The target is a YbjN domain-containing protein from an Actinomycetales bacterium.

Target sequence: MLAQPVTPLTPSRLLTALGVLAPEVHSSPQGNHLIEIDGELVRIEHRPDRPFALTASTRWRRRLPVDHSSAVREFADESNRDLPPTRTSISVTDSGHLEVQVSLTHLVIGGVSDNQLAGWIGRGTNALLTQLGRLDRRFPEPAPLEDT

Starting binder sequence: HEDDEEDEEHERKLFLEVLNEMIKVLENVLKELKANPNASKELIDKIKKLLKRVKELLEKVKKGEDNEEVEKELVKLNIQIAEIMAEAAKQQQ

Predicted structure:
């Protein structure tokens, strides 16, 4: 088809590409964009203080107590080693729960064409959702308990 | 804490990937400009100097240079690479 120019990524180009992918884009002045894909909130970020990288991330909905830390960390380590390109990372909240984030980074040093940008965002969001599915299967919701 | 060390290791790996990509980009544009008889010798020399700086930072990262200092230098290099790519694109037309 038509050859598209490879040019530096700009805030307006990123916003345009997100608008094609998602019906609503919620943006901050700091270059964070939120979109919703299949019921999952995905953050797309191109930071002014890290201009060489375009990052997509999402947070796993469950928050496990910190006594699951060893199992979740082992899962994350195996996934990060064996199933690139996503990175699964863990943090501990002030309330003593595990928060799990899945992220993906693209390098945009020489620039990016519009087709490359759209493709990376689409494939990136699909990769994030796939990893959330793996988390769900590895750490399934327990059956509800009733006090009767 | 293993979380903090794992995050620093991952960020270092990212910075190594960025530096390797910077080298690839600069070597490609340098190759293209050397094949162009209208290319500026001054631009070619600028790219060679920038490539040397990128390779030097790569070696510092391999030796454990602090991630915050590396990131500051990466931002500077990225700006200079963008300027060089724009200048090179004008000479390739």
């Amino acid at each position: 088809m038509l050859a598209q120019p490879v040019t530096p990524l700009t805030p307006s180009r990123l916003l345009t590409a997100l608008g094609v992918l998602a019906p609503e884009v919620h943006s901050s002045p700091q270059g964070n964009h939120l979109i919703e894909i299949d019921g999952e909130l995905v953050r797309i970020e191109h930071r002014p203080d890290r201009p060489f990288a375009l990052t997509a991330s999402t947070r796993w909905r469950r928050r496990l107590p910190v006594d699951h830390s060893s199992a979740v960390r082992e899962f994350a380590d195996e996934s990060n080693r064996d199933l690139p390109p996503t990175r699964t990372s863990i943090s501990v909240t002030d309330s003593g729960h595990l928060e799990v984030q899945v992220s993906l980074t693209h390098l945009v040093i020489g620039g990016v064409s519009d087709n490359q940008l759209a493709g990376w965002i689409g494939r990136g969001t699909n990769a994030l959702l796939t990893q959330l599915g793996r988390l769900d299967r590895r750490f399934p919701e327990p059956a509800p308990l009733e006090d009767t | 804490h293993e979380d903090d060390e794992e995050d620093e290791e991952h960020e270092r790996k990212l910075f190594l990937e960025v530096l390797n990509e910077m080298i690839k980009v600069l070597e490609n544009v340098l190759k293209e400009l050397k094949a162009n008889p209208n290319a500026s010798k001054e631009l070619i020399d600028k790219i060679k100097k920038l490539l040397k700086r990128v390779k030097e930072l790569l070696e510092k990262v391999k030796k454990g240079e602090d991630n915050e200092e590396v990131e500051k230098e990466l931002v500077k290099l990225n700006i200079q690479i963008a300027e060089i790519m724009a200048e090179a694109a004008k000479q390739q037309q």

All structures and binding outcomes here are computer predictions, not measurements.

The first step makes two mutations in the binder's first helix, E6Y and E11Q, and the modelled interface deteriorates. E6 sits near the like charge of target D77, whereas Y6 only grazes target R87. E11 forms a salt bridge with target R50, which neutral Q11 hardly reaches. Losing that bridge is a plausible cause, but the two mutations cannot be separated. The starting design remains the parent sequence, the one each step builds on and is compared with.

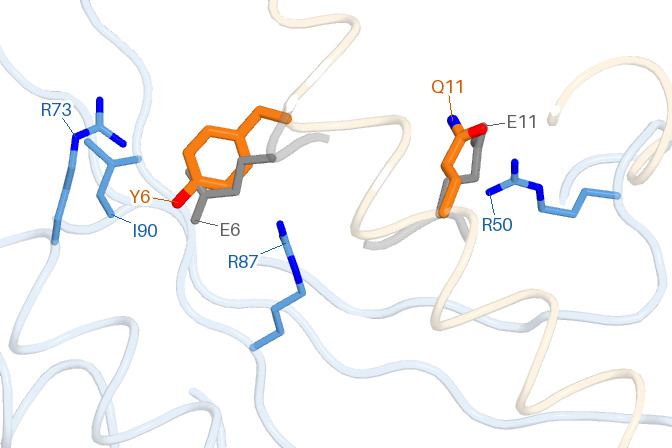
E6Y and E11Q near target R50, R73, R87 and I90, with the old binder laid onto the new pose, old side chains gray, new ones orange and target residues blue. The close-ups each come from a single predicted structure, whose polar contacts are dashed; the text follows the consensus of the predictions, so the two can differ.

With E21P, further along the first helix, the modelled interface deteriorates sharply. E21 lies against target L107 and I109, while the proline variant has no reliably predicted binding position. Proline lacks the backbone hydrogen that a helix needs, so it probably distorts this stretch of the binder.

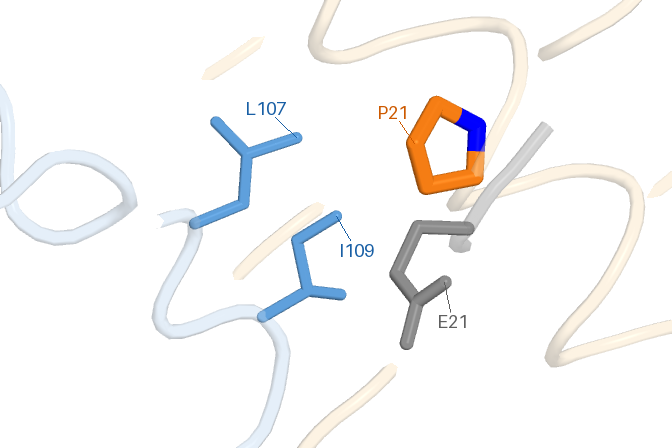
E21P beside target L107 and I109.

L74V, in the third helix, leaves the modelled interface about the same. Both leucine and valine rest against target F52, suggesting that this contact does not need leucine's full length. The parent sequence keeps L74.

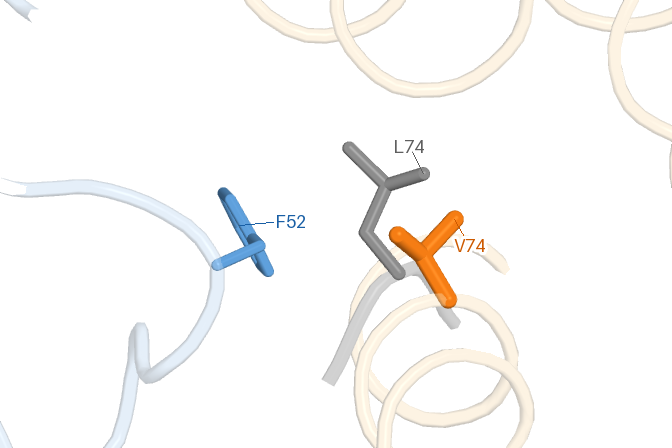
L74V beside target F52.

The next step is I81F, also in the third helix, and the modelled interface deteriorates greatly. I81 contacts target I109, and F81 reaches both I109 and G110. Elsewhere, binder V18 gains contact with target I109, while binder E21 loses target L107. The bulky ring may force its neighbours into a poorer fit, even as it touches more of the target.

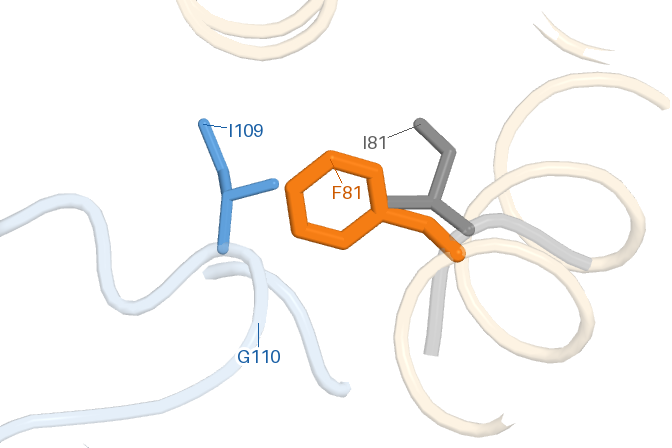
I81F with target I109 and G110.

When the third helix receives A82N, the modelled interface improves. A82 has no consistent partner on the target, but the longer asparagine settles against target P8. It seems to extend the contact surface to a loop that alanine cannot reach, showing that polar side chains can contribute packing too. A82N joins the parent sequence.

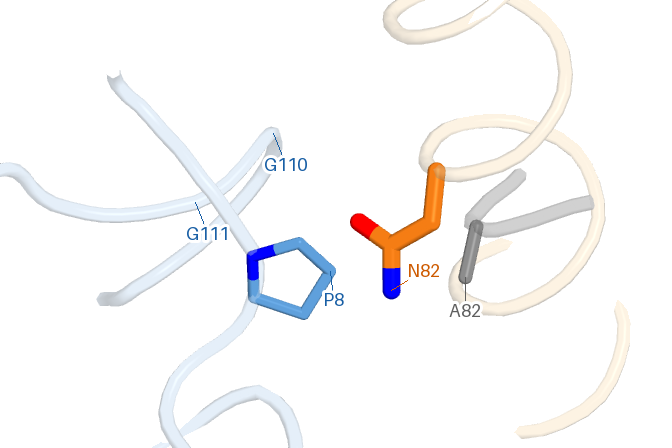
A82N near target P8, G110 and G111.

Pairing E21Q with L74K makes the modelled interface deteriorate severely. Q21 keeps target L107 but loses I109, K74 still lies against target F52, and binder E17 gains contact with L107. The lost I109 contact could be responsible, as could a positive charge beside the target loop carrying R47 and R50. Neither mutation is kept.

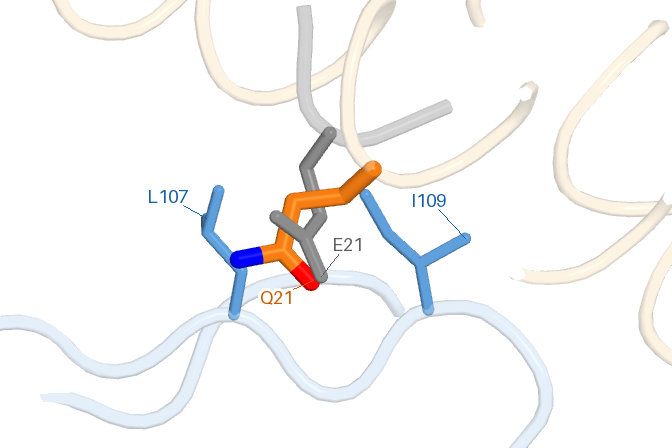
E21Q beside target L107 and I109.

The modelled interface deteriorates with M85Y, toward the end of the third helix. Methionine only brushes target G110, whereas tyrosine sits firmly against it. That gain does not explain the result, although, as with I81F, a rigid aromatic ring may fit poorly against this loop.

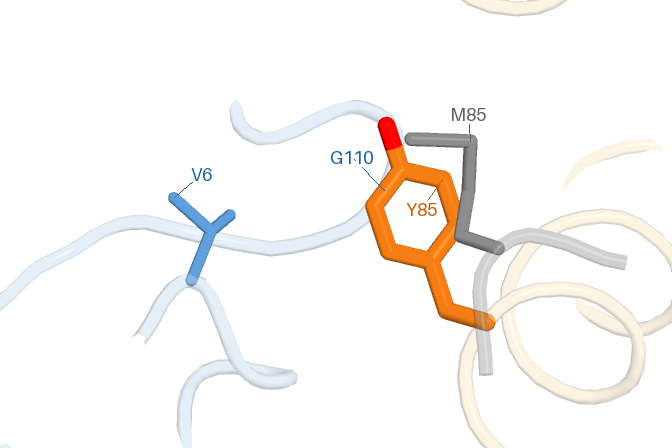
M85Y near target V6 and G110.

E6Q, in the first helix, produces no clear change in the modelled interface. In the current parent sequence, E6 only skims target R73 and R87, while Q6 forms a hydrogen bond with target D77. Surface hydrogen bonds compete with water, which may be why this one adds so little. E6 stays.

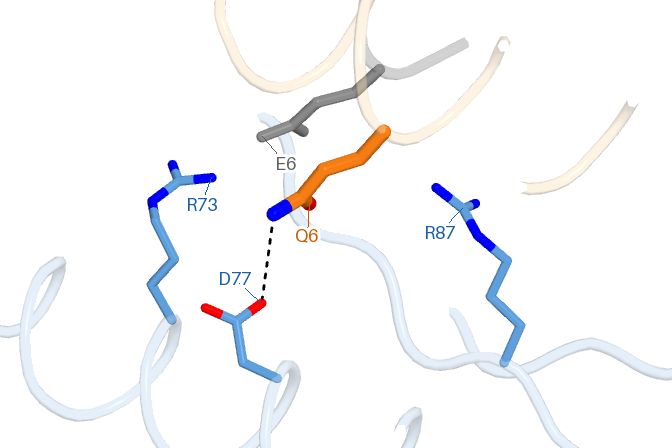
E6Q among target R73, D77 and R87.

The following step combines L74A and V75A in the third helix, and the modelled interface improves. Both alanines retain their predecessors' partners, target F52 for position 74 and target P51 for position 75. Nearby, binder E71 gains a salt bridge with target R47 and packing against R50, though it also approaches the like charge of D49. Binder F15 loses its contact with R50. Smaller side chains plausibly let the helix sit closer to this target loop, but neither mutation can be credited alone. Both enter the parent sequence.

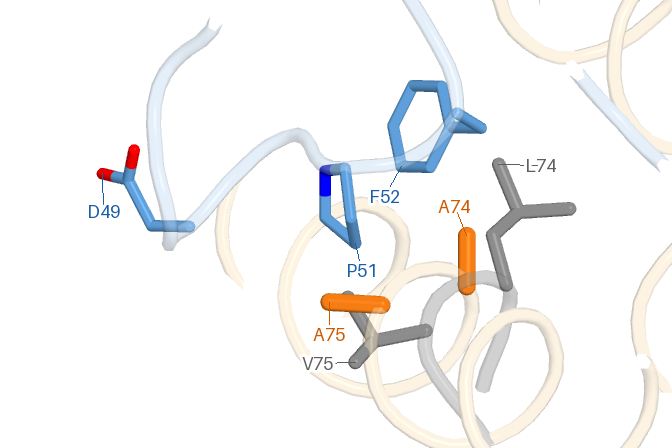
L74A and V75A with target D49, P51 and F52.

After E17D in the first helix and K48E in the second, the modelled interface is essentially unchanged. Either acid at position 17 only grazes target L107, and position 48 has no lasting target contact with either charge. Both appear peripheral, and the mutations are not carried forward.

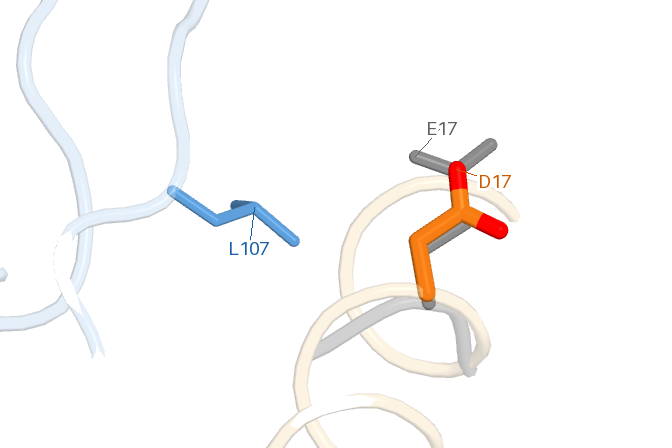
E17D near target L107.

D3F and E21D come together in the first helix, and the modelled interface deteriorates markedly. F3 gives up the salt bridge to target R73 without finding another partner, and the shorter D21 scarcely reaches target L107 and I109. The binder also shifts, taking its E71 away from target R47 and D49 and its A74 away from target F52. Either mutation could set off this wider disturbance.

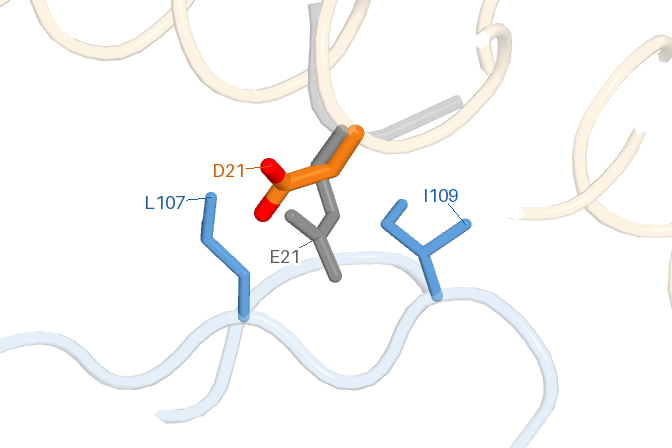
E21D beside target L107 and I109.

With M22L, in the first helix, the modelled interface deteriorates steeply. M22 rests against target I109, but the leucine variant cannot be placed on the target with confidence. Both residues are hydrophobic, so shape is the likely issue: branched leucine may not fit where slender, flexible methionine does.

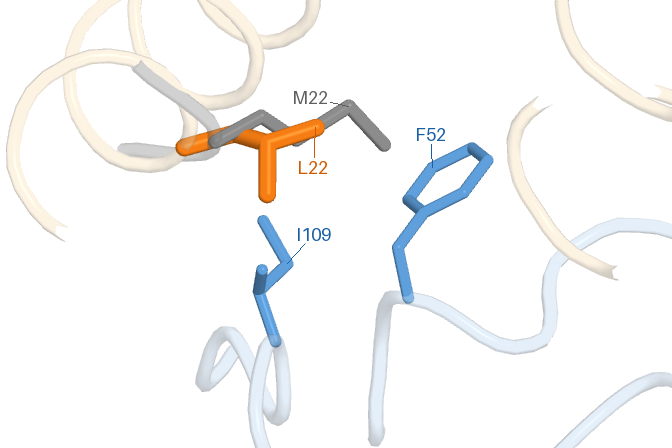
M22L near target F52 and I109, with the variant laid onto the earlier design's pose.

The modelled interface holds roughly steady under I79N, in the third helix. Isoleucine makes no regular target contact, and asparagine only brushes target P51. This position seems to matter little for predicted binding, and the parent sequence retains I79.

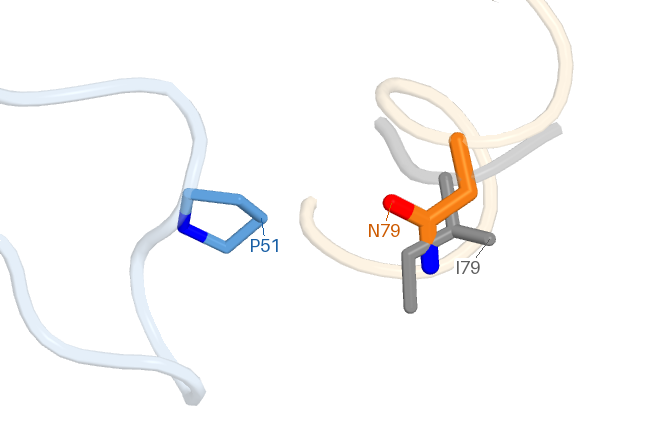
I79N near target P51.

K90R, near the binder's C-terminus, makes little difference to the modelled interface. Neither side chain engages the target and the positive charge is preserved, so there is little for the interface to respond to. The mutation is not kept.

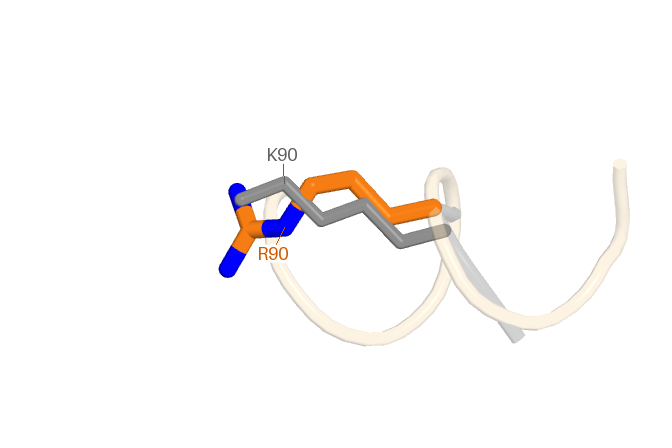
K90R, with no target residue close enough to be drawn.

Combining E11W in the first helix with E71Q in the third causes the modelled interface to deteriorate greatly. W11 lies against target R50 but cannot form E11's salt bridge. Q71 also stays against R50 and trades the repulsion from target D49 for a hydrogen bond, yet loses the bridges to R47 and R50. Binder D3 loses its bridge to target R73, and binder E21 its contact with target L107. Charge pairing with this loop appears to outweigh relief of the repulsion, though each mutation's share is unknown.

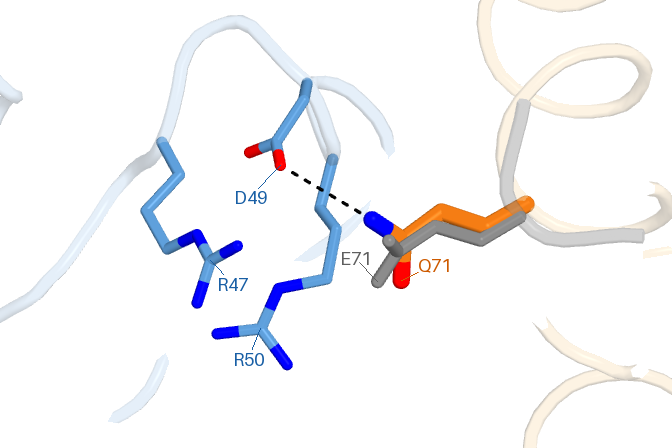
E71Q among target R47, D49 and R50.

Another step pairs L14I in the first helix with A74N in the third, and the modelled interface deteriorates sharply. In the parent sequence, L14 lightly touches target R50, T105 and L107, and A74 sits against target F52. The variant has no dependable predicted placement, so contacts cannot settle the cause. Isoleucine's branch near the backbone might disturb helix packing, or polar asparagine might suit F52 poorly.

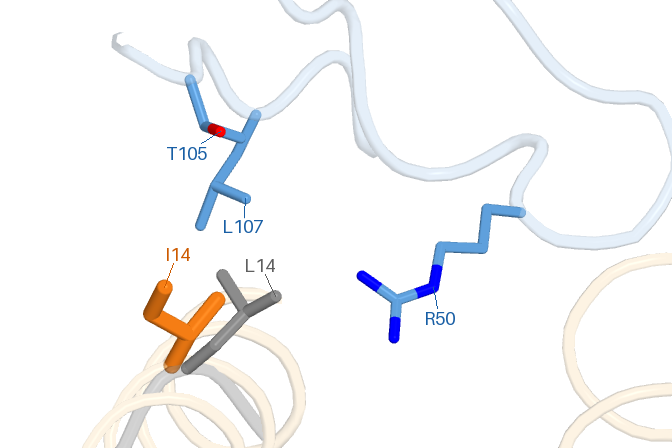
L14I near target R50, T105 and L107, with the variant laid onto the earlier design's pose.

The best design overall carries L74A, V75A and A82N. Its modelled interface is greatly improved over the start and is predicted with confidence.

Final binder sequence: HEDDEEDEEHERKLFLEVLNEMIKVLENVLKELKANPNASKELIDKIKKLLKRVKELLEKVKKGEDNEEVEKEAAKLNIQINEIMAEAAKQQQ

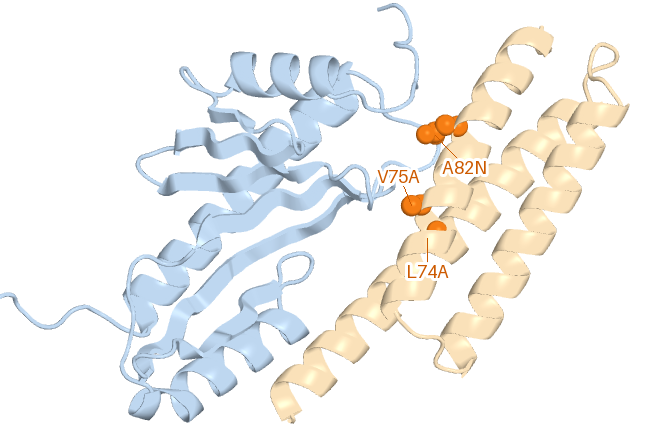
The whole final complex, with the target pale blue, the binder pale orange and the side chains that differ from the start as orange spheres.

Against this target, the predictions favor a binder whose first and third helices combine acidic side chains with closely fitted packing. In the best design, binder D3 and E6 pair with target R73, D7 with R87, E11 with R50, and E71 with both R47 and R50. Binder H10 adds a hydrogen bond and packing at R87. Position 6 tolerates glutamine, but every step removing the charge at 3, 11 or 71 fares worse, although always as part of a double mutation.

The target's hydrophobic F52, L107 and I109 are covered by binder F15, V18, M22 and V25, together with the long side chain of E21. Here the predictions favor methionine over leucine at 22 and support keeping glutamate at 21. On the third helix, they favor alanines together at 74 and 75 against target F52 and P51, with N78 touching the same pair, and asparagine at 82 reaching target P8.

The predictions argue against proline at binder position 21 and against aromatic rings at 81 or 85, beside the target's I109 and G110 loop. Less certainly, they disfavor charged or polar residues at 74. The mutations tried at 17, 48, 79 and 90, where the binder has little or no target contact, offer no predicted gain.